The target is a bacterial 2-iminobutanoate/2-iminopropanoate deaminase: MEGASIERQTELVLEQMKLCLETVGSSLDDVLKSNVYCTSVDKFAAVNAVYSRYFPSDPPARIFVCVPAWPGPFDIEIDCVAAA

The starting binder is a nanobody: QVQLQESGGGLVQAGGSLRLSCAASGSSISLRNVGWYRQAPGKEREFVAGILIADFTNYADSVKGRFTISRDNAKNTVYLQMNSLKPEDTAVYYCAVAPPGYISVSGYLEHLYAYWGQGTQVTVSS

Co-folded model of the target and the binder:
Amino acid sequence: MEGASIERQTELVLEQMKLCLETVGSSLDDVLKSNVYCTSVDKFAAVNAVYSRYFPSDPPARIFVCVPAWPGPFDIEIDCVAAA
Amino acid sequence: QVQLQESGGGLVQAGGSLRLSCAASGSSISLRNVGWYRQAPGKEREFVAGILIADFTNYADSVKGRFTISRDNAKNTVYLQMNSLKPEDTAVYYCAVAPPGYISVSGYLEHLYAYWGQGTQVTVSS
Repeated sequence: MEGASIERQTELVLEQMKLCLETVGSSLDDVLKSNVYCTSVDKFAAVNAVYSRYFPSDPPARIFVCVPAWPGPFDIEIDCVAAA
Repeated sequence: QVQLQESGGGLVQAGGSLRLSCAASGSSISLRNVGWYRQAPGKEREFVAGILIADFTNYADSVKGRFTISRDNAKNTVYLQMNSLKPEDTAVYYCAVAPPGYISVSGYLEHLYAYWGQGTQVTVSS
């Protein structure tokens, strides 16, 4: 898990976000805003490259935030607000 | 508006177990992120466990394997089963719920949660 690339971590997080959205009857297309959190600023380009594949044509409003640490095992976290 | 009330805290010997409850009223928590946090005296409030919209669960490393979060939608209640308790687990435990429409894949970040309970004291004696 901690050995996974930041790109792979980003894919896993976004796939999990898709499942959460589907559970409430929503989808990635209904995302109004997202916040992307990373442990280091030098990861933003790699994260953004993967992120762009999931939001290719009409991306939601988005903020990238660098945080020094958190309790979880991943180097990236994403949350969002979606229309149902 | 949702209101949260924790219960089930108390004094327990190290190695013992407690089950905390977080009863919600005013709105359903079945499709919302719910988390448990704790705060020991003189410490910052820290994440303990979260249950996400799709019932994925995440735990702080310090409680993984010992604590289990679960949800009973029929009772609009979230539980924290705490086993193998240690003196280090002594704290006030709070439950919290995210606003409707807010999605998180981990539940770790405190700013996710708009509504908080009053807390229940857990004291683990050695």

The site spans a target helix (V13 to V24), strands carrying Y37 and E77 to A82, and a loop around P71. The binder's CDR1 and CDR2 meet the helix, while CDR3 reaches all three regions. Numbering runs sequentially along each chain rather than by an antibody scheme.

Nothing here is measured in a lab: structures are predicted, and each effect is judged from the modelled interface. Substitutions are always in the binder, and the residues they contact are the target's. Each design is compared with the parent sequence, the best so far.

## Design 1: L31N

L31, in CDR1, rests against the target's V24. Is L31N predicted to improve binding, or is it a liability?

Neither; it's neutral. N31 still meets V24, so leucine seems dispensable, although the binder's Y102 loses its contacts with D79.

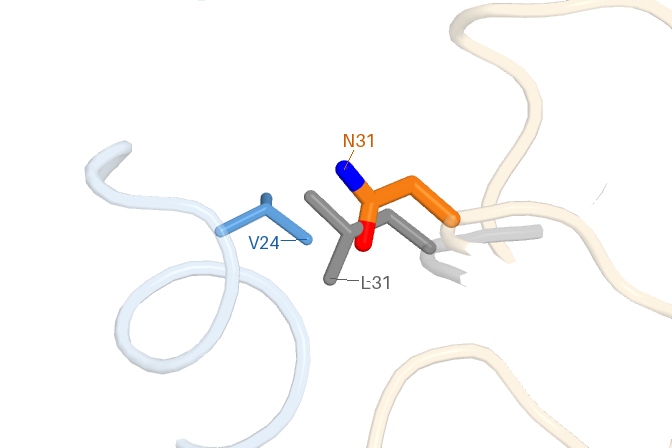
L31N beside the target's V24, with the old side chain gray, the new one orange and target residues blue. Each close-up shows one of several predicted models, with close polar atoms joined by dashes; the discussion ignores those that don't recur across predictions.

## Design 2: L31I, F56P, S104D, L112F

L31 touches V24, and F56 in CDR2 touches Q16 and L19. In CDR3, S104 hydrogen-bonds to E77 and L112 lies against D79. True or false: with these four substitutions, the binder is expected to bind less well than the parent sequence.

True, predicted binding falls, and the binder cannot be placed reliably. Aspartate may repel the acidic E77, or proline may distort CDR2, but neither is tested alone.

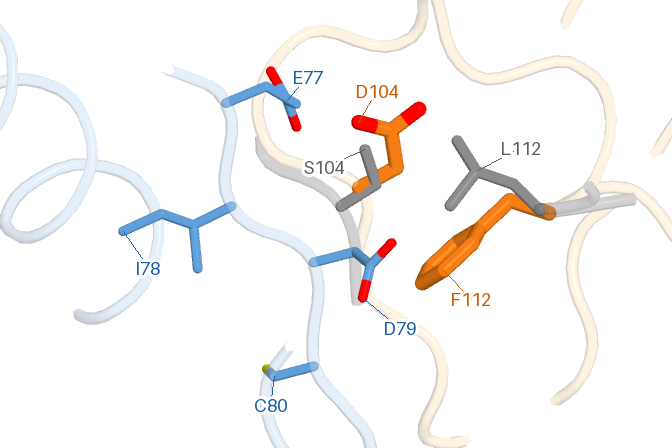
S104D and L112F near the target's E77 to C80.

## Design 3: L31Q

L31 contacts V24 at the helix's end. What is the expected binding outcome of L31Q?

Probably unchanged binding. Q31 keeps that contact and hydrogen-bonds to the T23 backbone, perhaps gaining little because water satisfies an amide just as well.

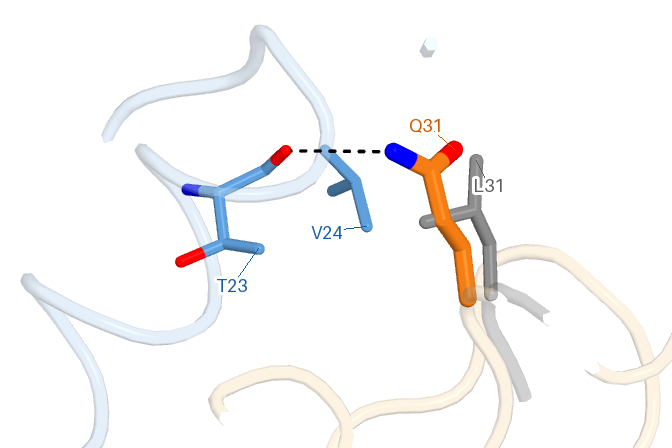
L31Q with the target's T23 and V24.

## Design 4: A54G, F56Y, Y108G, A114D

In CDR2, A54 touches C20, and F56 touches Q16 and L19. In CDR3, Y108 covers P71, G72 and P73, while A114 has no stable contact. Should this combination be avoided?

Yes, predicted binding drops, and no dependable complex emerges. Removing the ring at 108 is a plausible cause, though any of the four could contribute.

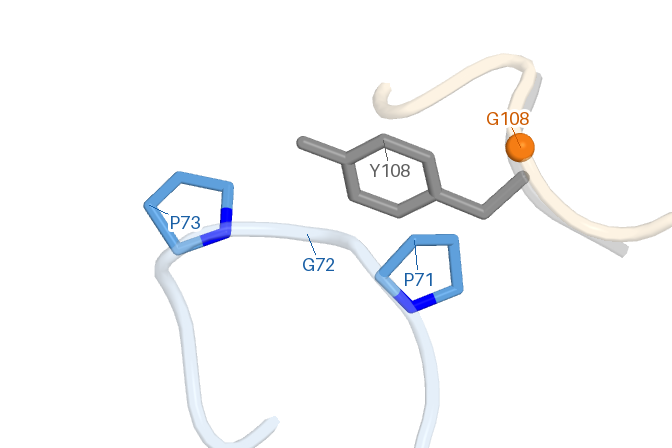
Y108G at the target's P71, G72 and P73.

## Design 5: Y102S

Y102, in CDR3, hydrogen-bonds to D79 and lies against D79 and V81. Does Y102S help predicted binding, or hurt it?

Neither; it's neutral. Serine only grazes C80, suggesting that the tyrosine's contacts contribute little.

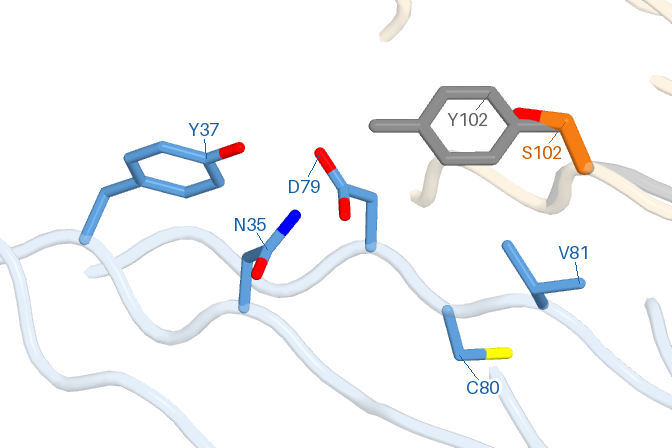
Y102S near the target's D79, C80 and V81.

## Design 6: Y108K

Y108 spreads its ring over P71, G72 and P73. True or false: Y108K weakens predicted binding.

True, and the model no longer settles on a placement. Proline stacks well against aromatic rings, and a flexible, charged lysine probably cannot supply that flat surface.

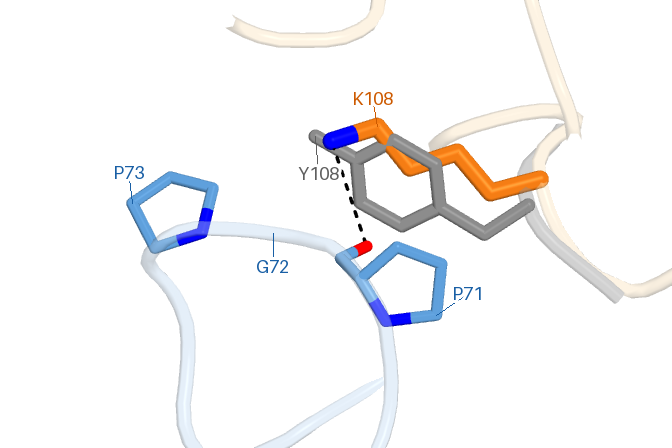
Y108K beside the target's P71 to P73.

## Design 7: S104T, S106T, Y108F, L109R

Within CDR3, S104 and S106 hydrogen-bond to E77, Y108 covers P71 to P73, and L109 touches Y37. What binding outcome is expected from these four substitutions?

Probably no change. Both threonines keep the bonds to E77, and F108 meets W70, P71 and G72. R109 contacts Y37 and W70 and forms a salt bridge with E77. Retaining the hydroxyls and ring may preserve the fit, though gains and losses could also cancel.

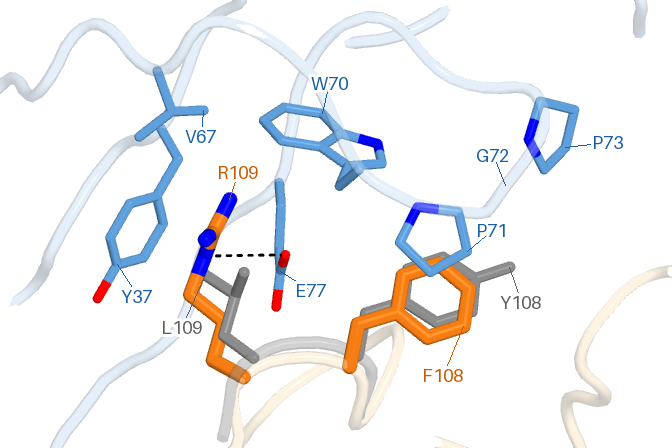
Y108F and L109R among the target's Y37, W70, P71 and E77.

## Design 8: L109F

L109 touches only the target's Y37. Should L109F be avoided?

No, it greatly boosts predicted binding and becomes the parent sequence. F109 reaches Y37, W70 and E77, and the binder's Y108 also gains W70. A rigid, nonpolar ring likely fills the space between the target's aromatic residues better than leucine does.

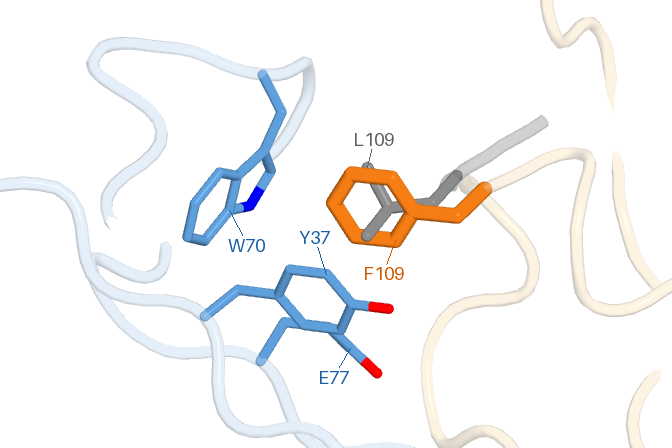
L109F with the target's Y37, W70 and E77.

## Design 9: N33D, A54G, F56Y, V105I

N33 in CDR1 has no lasting contact, A54 brushes L19, C20 and T23, and F56 touches Q16 and L19. V105 in CDR3 sits against V13, Q16 and M17, with a backbone hydrogen bond to Q16. Is this set predicted to improve binding, or is it a liability?

It improves predicted binding greatly, and all four carry into the new parent sequence. I105 keeps the helix packing, adds F74 and bonds through its backbone to E77 instead. Y56 meets Q16 and C20, G54 skims T23, and D33 still has no steady partner. The binder's N58 now touches P71 and hydrogen-bonds to its backbone.

Isoleucine may fill a hydrophobic recess more completely, but no substitution earns individual credit. A54G and F56Y also appear in design 4, so context matters.

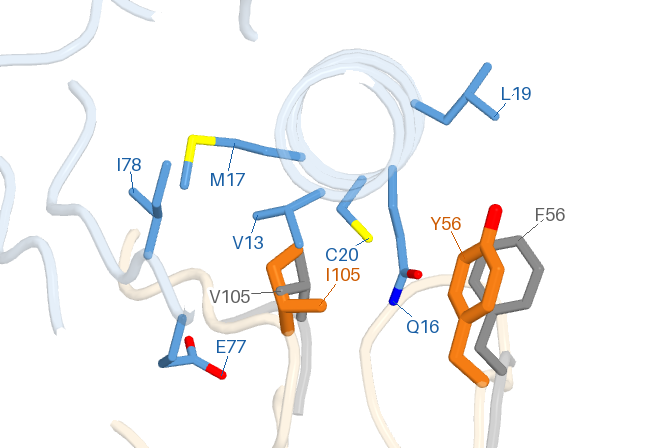
V105I and F56Y near the target's V13, Q16, M17, C20 and E77.

## Design 10: Y56L, Y59H, G101Y, Y102G

Y56 contacts Q16 and C20, and Y59 in CDR2 grazes P71. In CDR3, G101 pairs backbone to backbone with A82, and Y102 touches V81. True or false: these substitutions leave the binder with weaker predicted binding.

True, much weaker. Y101 keeps the A82 bond and takes over V81, G102 brushes C80, and H59 still grazes P71. L56 scarcely reaches Q16, while the binder's N58 loses P71 and its I105 loses F74. Poorer helix packing may matter, but the causes cannot be separated.

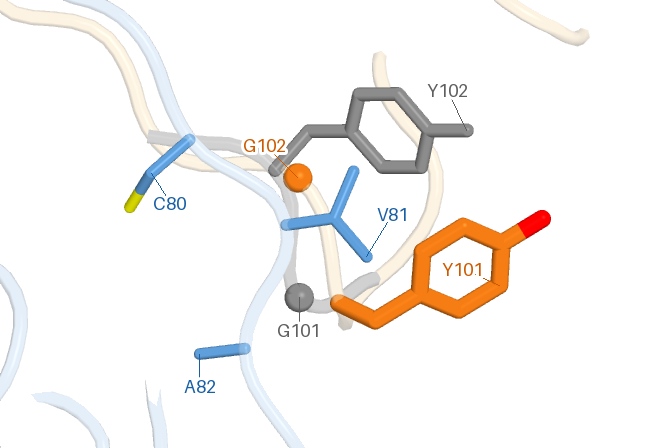
G101Y and Y102G along the target's C80, V81 and A82.

## Design 11: L31N, Y56F, F109P, A114D

L31 skims T23 and V24, Y56 touches Q16 and C20, and A114 has no regular partner. F109 nestles among Y37, V67, W70 and E77. What is the expected outcome of changing all four?

Probably greatly diminished binding, with no trustworthy placement. F109P is the leading suspect, since it removes a valuable ring and constrains the CDR3 backbone, but it is not isolated.

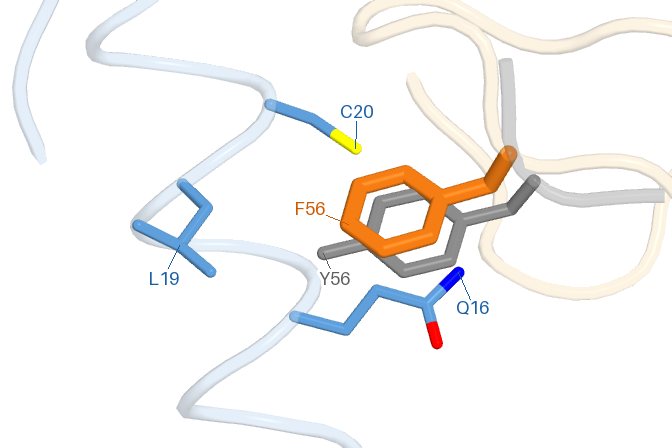
Y56F beside the target's Q16, L19 and C20.

## Design 12: G54N

G54 makes only glancing contact with T23. Should G54N be avoided?

Yes, predicted binding drops sharply. N54 gains C20, but the binder's I53 loses C20 and its Y56 loses both Q16 and C20. The added side chain probably pushes its neighbours off the helix.

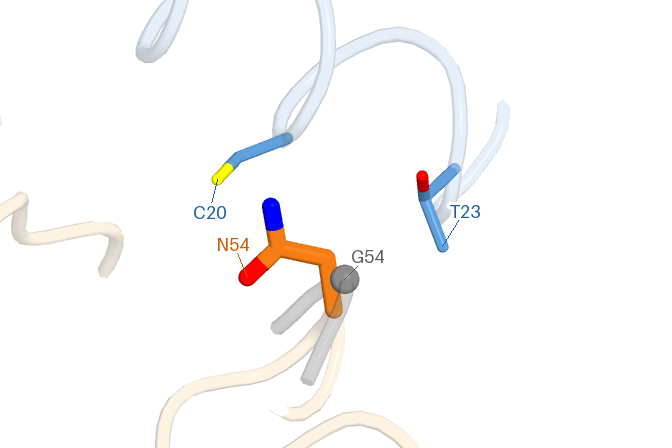
G54N near the target's C20 and T23.

## Design 13: N58H, I103V, F109Y, L112Y

N58 hydrogen-bonds to the P71 backbone. I103 in CDR3 touches C20, L21 and C80, pairing with the C80 backbone. F109 contacts Y37, V67, W70 and E77, and L112 touches D79. Are these substitutions a predicted improvement or a liability?

They are a large predicted liability. H58 loses its hydrogen bond, V103 loses C20, and Y109 retains only Y37, while Y112 still meets D79. New hydrogen bonds from the binder's S104 and I105 apparently cannot offset the thinner packing, though no single substitution can be blamed.

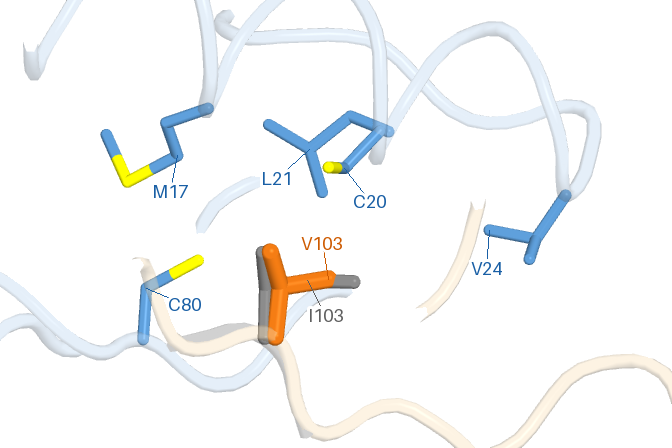
I103V among the target's M17, C20, L21, V24 and C80.

## Design 14: L52S

L52, in CDR2, only brushes Q16. True or false: with L52S, the binder is predicted to bind less well than the parent sequence.

True, far less well. S52 has no steady contact, the binder's Y56 loses C20, and its I105 loses V13 and F74. Leucine probably braces the loops that do the binding.

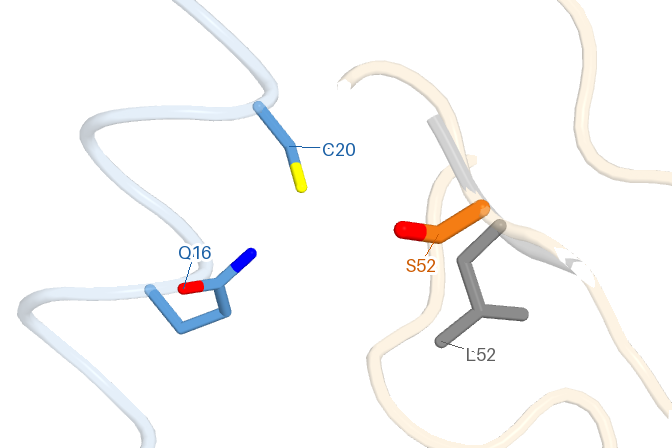
L52S near the target's Q16 and C20.

## Design 15: G54S, S106K, Y108V, H111F

G54 grazes T23, S106 hydrogen-bonds to E77 through both backbone and side chain, and Y108 rests on W70 and P71. H111 in CDR3 hydrogen-bonds to Y37 and D79. What binding outcome is expected here?

Probably much weaker binding, and the model finds no convincing arrangement. The set removes a ring and two hydrogen-bonding side chains while adding bulk at 54, and any of these could be responsible.

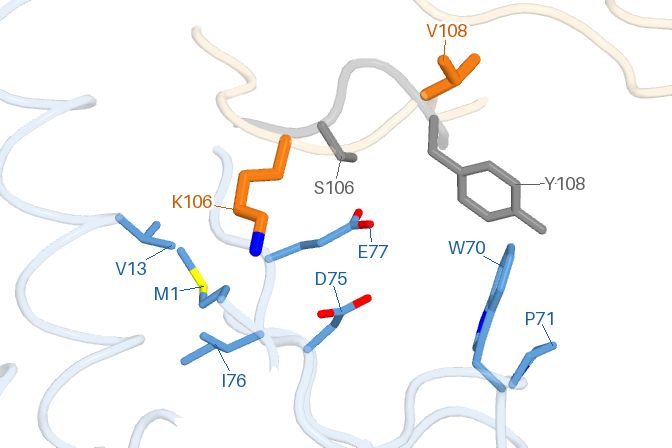
S106K and Y108V near the target's W70, P71 and E77.

## Design 16: F109M

F109 contacts Y37, V67, W70 and E77. Should F109M be avoided?

Yes, predicted binding drops. M109 keeps only Y37 and W70, and the binder's F47 and N58 lose P71. Methionine is nonpolar but slender and flexible, so shape seems to matter here as well as hydrophobicity.

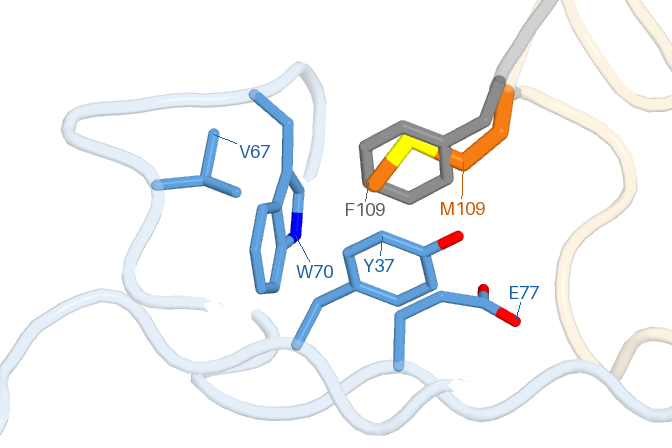
F109M with the target's Y37, V67, W70 and E77.

## What this target wants

The best overall is design 9, which carries N33D, A54G, F56Y, V105I and L109F: QVQLQESGGGLVQAGGSLRLSCAASGSSISLRDVGWYRQAPGKEREFVAGILIGDYTNYADSVKGRFTISRDNAKNTVYLQMNSLKPEDTAVYYCAVAPPGYISISGYFEHLYAYWGQGTQVTVSS

Its predicted binding is far better than the starting binder's, although the modelled interface is only moderately confident.

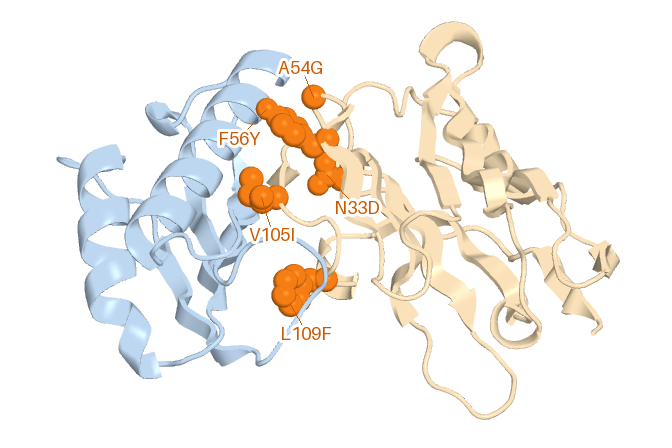
The whole final complex, with the target pale blue, the binder pale orange and side chains that differ from the start as orange spheres.

The predictions favor phenylalanine at binder position 109, among the target's Y37, V67 and W70, and an aromatic ring at 108 against P71. Along the target's helix, they favor leucine at 52 for support and glycine over asparagine at 54. The best design also packs I53, Y56, I103 and I105 there, though none is tested alone.

Its polar contacts look worth keeping, on similarly indirect evidence: binder S106 to E77, H111 to Y37 and D79, N58 to P71, and the backbones of G101 and I103 to A82 and C80.

Binder positions 31 and 102 tolerate polar replacements in the starting sequence. The predictions argue against losing the rings at 108 and 109, crowding 54, or trimming 52 merely because it makes little contact with the target.